Editing a helical minibinder against plastocyanin

The target is a plastocyanin from Isosphaeraceae: MKYLFLFPAACVLILVGSPRGSAAEQNGDNPSETKAITVTAKSLSFDPKKLEVHVGDTVVWTNQARTKHTATSDDEGKTFDTNEIAPGKSSKSVKFEREGEFRYHCKVHGKTMSGTIVVKARAK

The starting design is a 79-residue minibinder: SRVRRLLRLARRIYRYLKRNGVDEEDADEIRILIKKIRKLLYSEEYVFSEERLYKFINEYKNYSNLVNRYYRKYGRYLQ

A model of the two together, with the target as the first chain:
């Protein structure tokens, strides 16, 4: 016990580091790289309600509620539609390829449950 | 007002679900919807512009549609 914190538990960094698995591990914060961002679907809300991303980024919706949800763009899903996301599950990735403001809602709950994705130009 | 009547209906549905311990998912959603409707009710006196009126009406419609979905599901049990 007393030796656990005496180990260069820095070696423990290795297990924290599962860095291989963390994919974007190399340069997750590189402004030139595309990012994968998560939006959380909760009871009647998306968190964050308004998300700013850059061209080429992907977004995944994770459903933390106990009811099914969708993230469906307000143009009847023409721009994007995750379809049903079961409780505890995540959506497929949605890639945003052009600048704009894209409003969306949960098809199950209507516009009472809505959000916005703002897509900005990528920094040079 | 219409918003007050909507709030009363949402509360009746919520009380039914809590009393019977069923459909916890719907009960949680209705609880949050009640909070949204209360905020809308309190804003009713401050609708001074066409923009605010349009926003108010759209919020009422959205909340009403969702409450009515629950009412279709549970309405026959409300006593």
């Amino acid at each position: 016990m007393k030796y656990l914190f005496l180990f260069p538990a820095a070696c423990v960094l290795i297990l924290v580091g599962s860095p291989r698995g963390s994919a974007a591990e190399q340069n997750g914060d590189n402004p030139s790289e595309t990012k994968a961002i998560t939006v959380t679907a909760k009871s009647l809300s998306f968190d964050p309600k308004k998300l700013e991303v850059h061209v080429g980024d992907t977004v995944v919706w994770t459903n933390q509620a106990r009811t099914k949800h969708t993230a469906t763009s307000d143009d009847e899903g023409k721009t994007f539609d995750t379809n049903e996301i079961a409780p505890g599950k995540s959506s497929k990735s949605v890639k945003f390829e052009r600048e704009g403001e894209f409003r969306y809602h949960c098809k199950v709950h209507g516009k009472t449950m809505s959000g916005t994705i703002v897509v900005k130009a990528r920094a040079k | 007002s219409r918003v007050r009547r909507l709030l009363r209906l949402a509360r009746r549905i919520y009380r039914y679900l809590k009393r019977n311990g069923v459909d916890e998912e719907d009960a949680d959603e209705i609880r949050i919807l009640i909070k949204k409707i209360r905020k809308l009710l309190y804003s009713e006196e401050y609708v001074f512009s066409e923009e605010r009126l349009y926003k108010f009406i759209n919020e009422y419609k959205n909340y009403s549609n969702l409450v009515n979905r629950y009412y279709r599901k549970y309405g026959r049990y409300l006593q």

The site is a patch of loops on the target, made up of S43, L44, R66, T67, V108, H109, K111 and T112, and the binder meets it with its second and third helices. Every structure and binding effect here comes from calculation, and none has been measured. Each round makes one edit to the incumbent, the best design so far, and compares the result with it.

What does Y70E do to the starting design? The binder's Y70, on helix 3, only grazes the target's H109. The edit is predicted to be deleterious, and the variant has no reliable bound pose. So faint a contact does little to explain the loss.

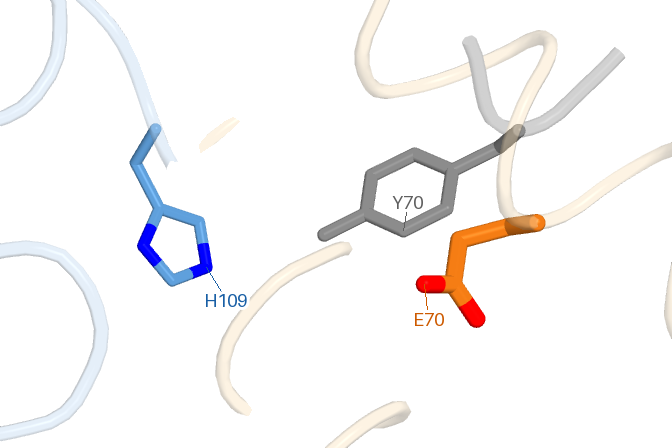
Y70E near the target's H109, with the old side chain in gray, the new one in orange and target residues in blue. The close-ups each come from a single predicted structure, whose polar contacts are dashed; the text follows the consensus of the predictions, so the two can differ.

How does L66F fare? The binder's L66, also on helix 3, rests against the target's L44, H109 and T112. With phenylalanine there, predicted affinity is much lower, and the calculation cannot place the binder with confidence. Both side chains are hydrophobic, so the likely trouble is shape, with a broad, rigid ring fitting poorly where leucine sits.

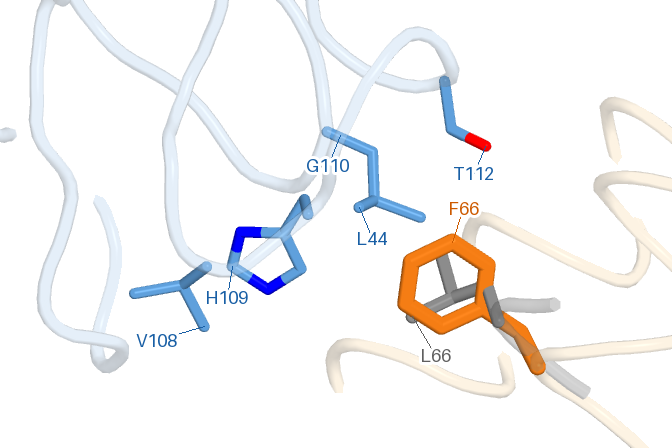
L66F among the target's L44, V108, H109, G110 and T112.

What about I32H, on helix 2? The binder's I32 lies against the target's S43 and L44. The variant ranks worse. Histidine keeps touching S43 and forms a hydrogen bond with it, but the contact with L44 disappears. The new polar bond probably does not repay the loss of hydrophobic packing on that leucine.

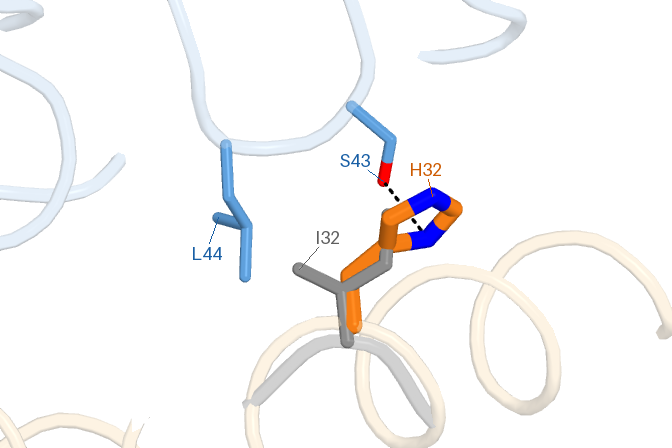
I32H beside the target's S43 and L44.

What happens with E25S? The binder's E25, on helix 2, packs against the target's R66 and T67. The edit is predicted to be beneficial, and the variant becomes the incumbent. Serine touches R66 alone in this model. The glutamate made no salt bridge with that arginine, so it may have been taking up room without getting much from its charge.

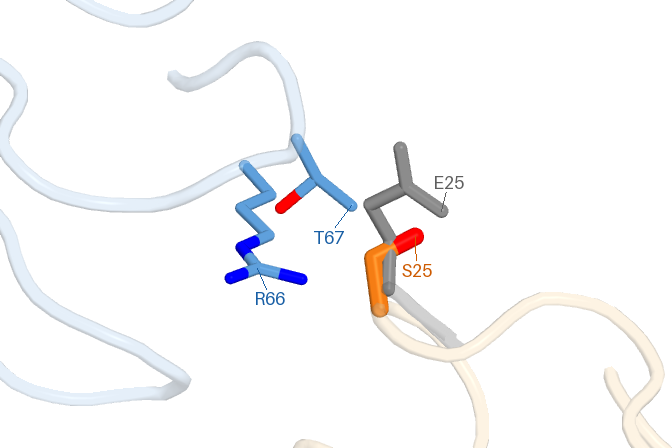
E25S with the target's R66 and T67.

How does the interface respond to E29K? The binder's E29, a turn further along helix 2, packs against the target's L44, T67 and H109 and hydrogen-bonds to the latter two. The calculation strongly disfavors the edit and finds no dependable pose. Lysine reverses the charge and replaces a hydrogen-bond acceptor with a donor, which probably leaves the target's threonine and histidine without a suitable partner.

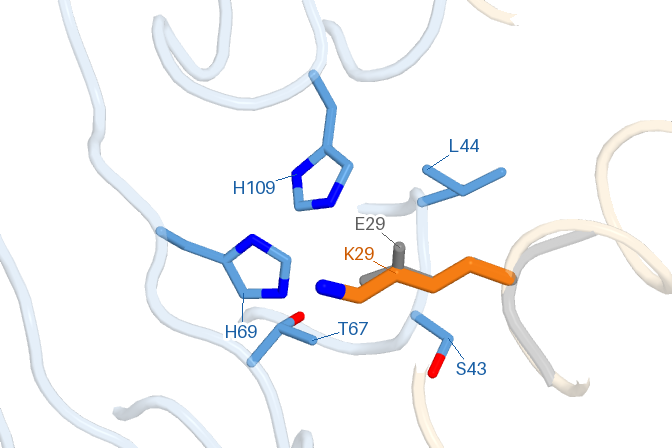
E29K laid onto the earlier design's pose, with the target's S43, L44, T67, H69 and H109.

What comes of L33F? The binder's L33, on helix 2, makes only glancing contact with the target's L44 and T112. The variant ranks far worse, and its placement is uncertain. There may be no room for a ring here, either against the target or between the binder's own helices, though the contacts cannot settle that.

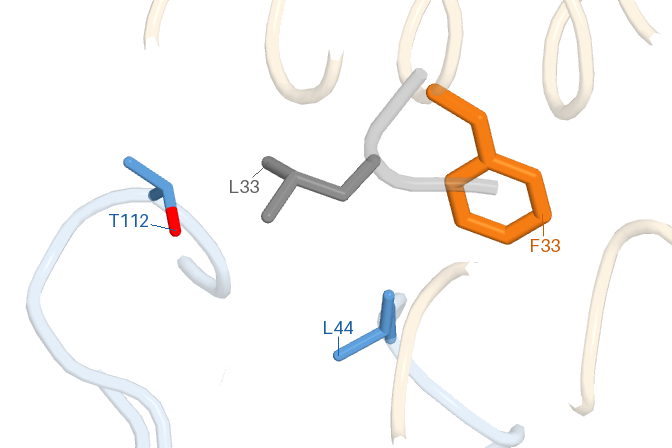
L33F near the target's L44 and T112.

What is the effect of E29W? The incumbent's glutamate still lies against the target's L44 and hydrogen-bonds to T67 and H109. Tryptophan is predicted to be very harmful, and no convincing pose emerges. Its large ring system offers hydrophobic surface, but it probably crowds the site and cannot accept hydrogen bonds as a carboxylate does.

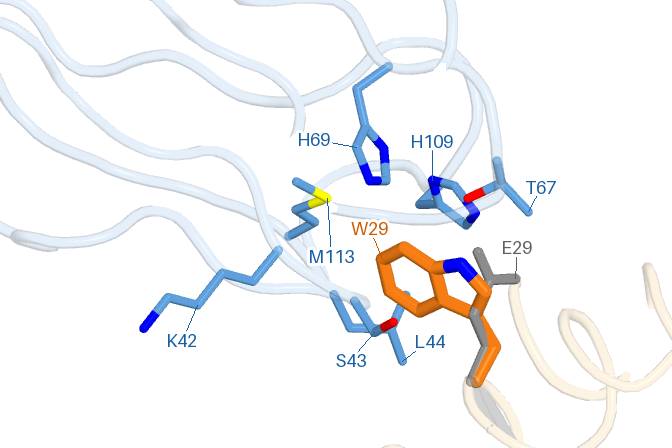
E29W overlaid on the earlier design's pose, among the target's K42, S43, L44, T67, H69, H109 and M113.

And E29Q? This edit turns the carboxylate that bonds to the target's T67 and H109 into a neutral amide of nearly the same size. Predicted affinity is far lower, again without a trustworthy pose. Because the shape hardly changes, the result suggests that the position needs the negative charge or the carboxylate's pair of accepting oxygens.

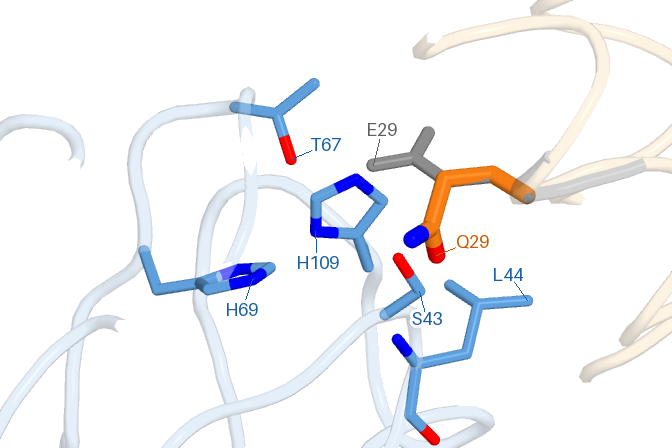
E29Q placed on the earlier design's pose, beside the target's S43, L44, T67, H69 and H109.

Where does K36H leave the design? The binder's K36, on helix 2, leans on the target's T112. The edit is predicted to be strongly deleterious, and the calculation is unsure where the binder sits. Lysine's long, flexible chain may reach the threonine in a way that a shorter, stiffer histidine cannot, although the loss of positive charge could also matter.

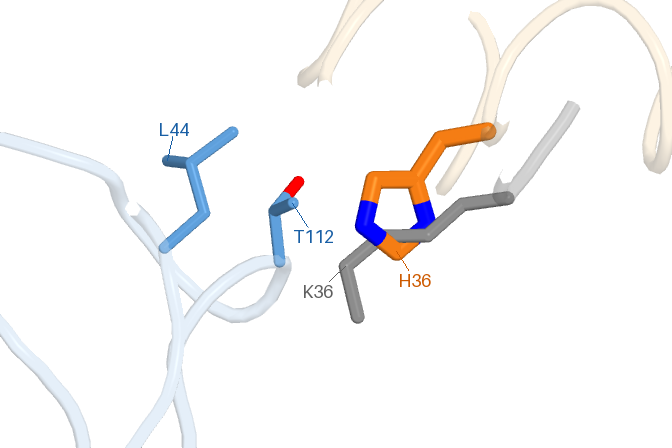
K36H with the target's L44 and T112.

What does R69M bring? The binder's R69, on helix 3, donates a hydrogen bond to the backbone of the target's V108. The calculation favors the edit, which joins E25S in the incumbent. Methionine gives up the hydrogen bond and only brushes V108 and H109, so the contacts do not account for the gain. Possibly a neutral side chain is cheaper to shield from water beside the valine than a charged one.

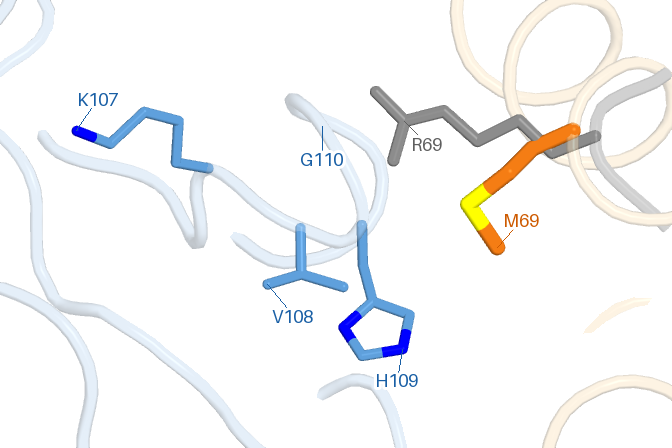
R69M alongside the target's K107, V108, H109 and G110.

How does S25Y compare? The binder's S25 sits against the target's R66. The variant ranks much worse. Tyrosine also packs on that arginine, but nearby the binder's E29 loses its contact with the target's L44, as though the ring had nudged helix 2 out of place. With serine ranking above both glutamate and tyrosine, this position seems to prefer a small side chain.

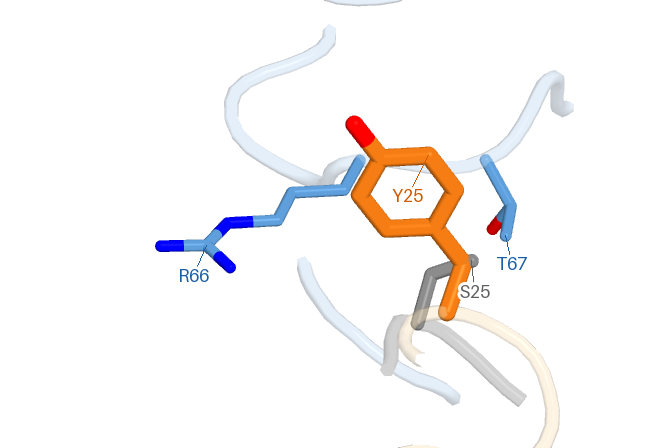
S25Y next to the target's R66 and T67.

What follows from L66G? Glycine removes the binder side chain that contacts the target's L44, H109 and T112. Predicted affinity is sharply lower, and no pose can be assigned with confidence. The edit probably leaves a gap in the interface, and glycine's flexibility may also weaken helix 3.

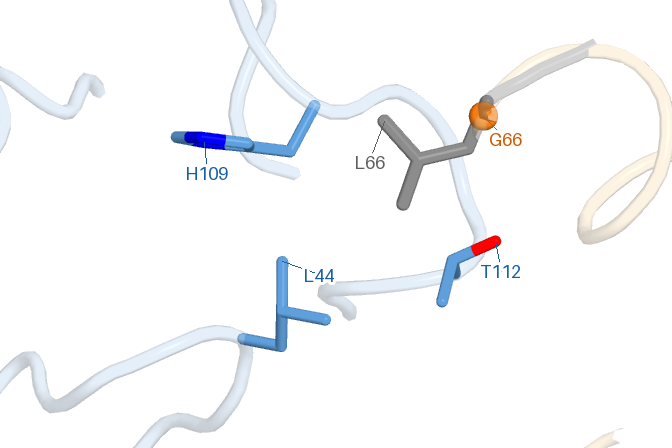
L66G superimposed on the earlier design's pose, with the target's L44, H109 and T112.

What does the calculation make of N62T? The binder's N62, on helix 3, packs against the target's K111 and hydrogen-bonds through its own backbone to T112. The edit is heavily disfavored, and the bound pose is unresolved. Threonine has the same backbone atoms, but it branches close to them, which might disturb the helix or its close approach to this loop.

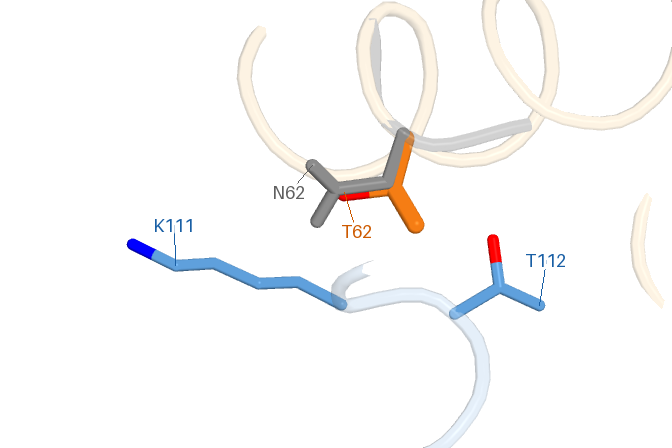
N62T set on the earlier design's pose, near the target's K111 and T112.

What about E24L? The binder's E24, on helix 2, forms a salt bridge with the target's R66 in the starting design but scarcely touches it in the incumbent. Leucine is predicted to be very harmful, leaving no reliable pose. The faint contact is a poor guide to that result. Opposite charges attract even without close contact, so the glutamate may still help hold this end of the helix near the arginine.

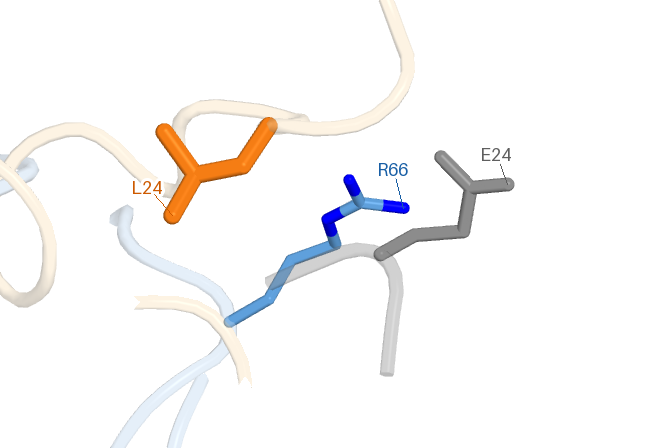
E24L laid over the earlier design's pose, with the target's R66.

How does E29D turn out? The glutamate that contacts the target's L44 and bonds to T67 and H109 becomes one carbon shorter. Predicted affinity is higher, and the edit is carried forward with E25S and R69M. Aspartate keeps both hydrogen bonds, adds one to the target's S43, and packs against L44 and T67. It retains the carboxylate that lysine, tryptophan and glutamine lack, and its shorter reach appears to position that group better.

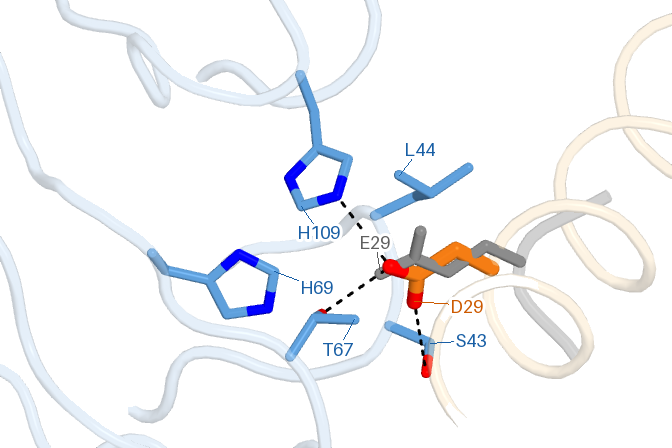
E29D among the target's S43, L44, T67, H69 and H109.

What changes with L66S? A small polar group replaces the binder leucine that lies across the target's L44, H109 and T112. The variant ranks worse. Serine hydrogen-bonds to T112 but loses the leucine's packing, and the rest of the interface shifts. The binder's E24 and L33 gain contact with the target's R66 and L44 respectively, while the binder's D29 loses its bond to S43 and both its bond and its packing with T67. Leucine may therefore help keep the aspartate aligned.

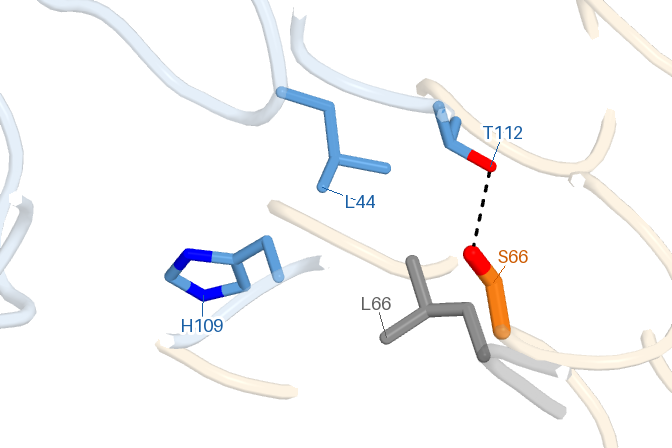
L66S facing the target's L44, H109 and T112.

What is the result of N62E? The binder's asparagine still touches the target's K111 and makes its backbone hydrogen bond to T112. The edit is predicted to be highly deleterious. Glutamate packs on K111 and bonds to that lysine's backbone, but forms no salt bridge with it. The bond to T112 is gone, and the binder's D29 stops packing on the target's T67. As with threonine, a different side chain seems to upset how helix 3 sits on this loop.

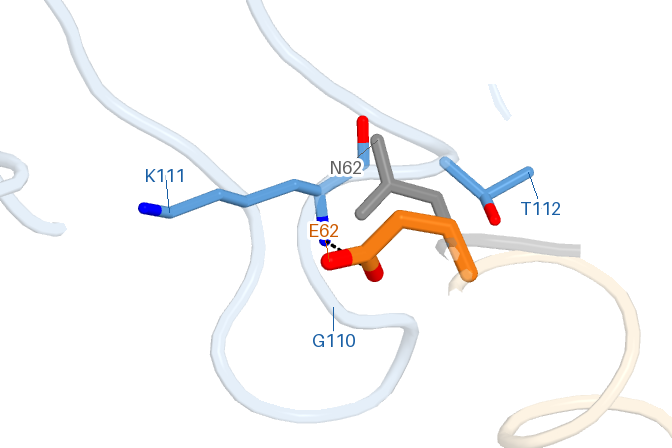
N62E beside the target's G110, K111 and T112.

How does L66M do? The edit puts an unbranched hydrophobic chain in place of the binder leucine that meets the target's L44, H109 and T112. The calculation strongly disfavors it. Methionine touches the same residues, and the binder's K36 even gains contact with L44, so the contacts explain neither the drop nor why serine is penalized less. Since all the replacements tried here rank below leucine, its compact, branched shape probably matters as well as its hydrophobicity.

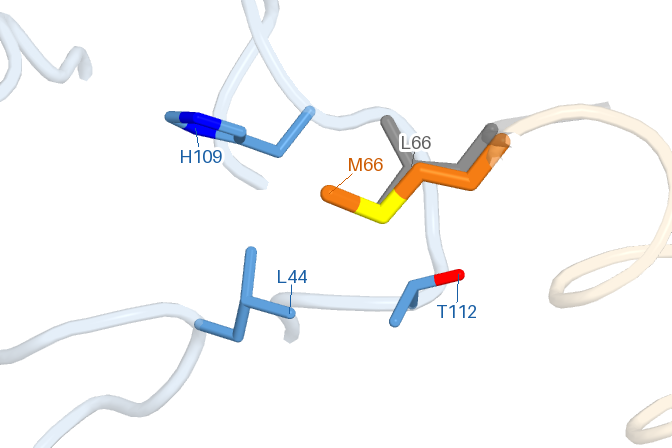
L66M against the target's L44, H109 and T112.

The best design overall carries E25S/E29D/R69M, and it ranks far better than the start, with a confidently predicted interface.

Its sequence is: SRVRRLLRLARRIYRYLKRNGVDESDADDIRILIKKIRKLLYSEEYVFSEERLYKFINEYKNYSNLVNMYYRKYGRYLQ

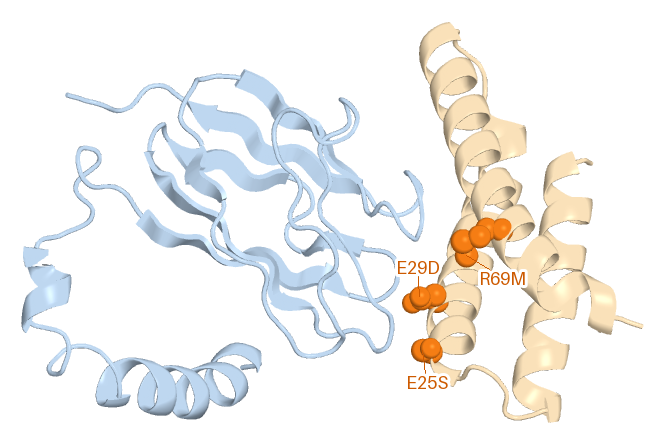
The whole final complex, with the target in pale blue, the binder in pale orange and the side chains that differ from the start as orange spheres.

On helix 2, the predictions favor a carboxylate at binder position 29, preferably aspartate, which hydrogen-bonds to the target's S43, T67 and H109. They also favor keeping acidic side chains near the target's R66, which forms salt bridges with the binder's E24 and its unedited D28 in the final model. Between those two, position 25 does best with a small serine, which there touches both R66 and T67. Further along, the calculation prefers I32 against the target's L44, K36 against T112, and leucine to phenylalanine at position 33.

On helix 3, the predictions favor leucine at binder position 66, packed against the target's L44, H109 and T112, and asparagine at 62, beside K111 and bonded through its backbone to T112. The binder's Y63 also rests on T112 but is untested. At the margin, methionine is preferred to arginine at 69, and tyrosine to glutamate at 70.

The predictions argue against removing the negative charge at binder position 24 or 29, introducing rings at 25, 29, 32, 33, 36 or 66, and trading hydrophobic packing on the target's L44 for a hydrogen bond. They also warn against treating a lightly touching residue as free to change, since the edits at 24, 33 and 70 all lower predicted affinity.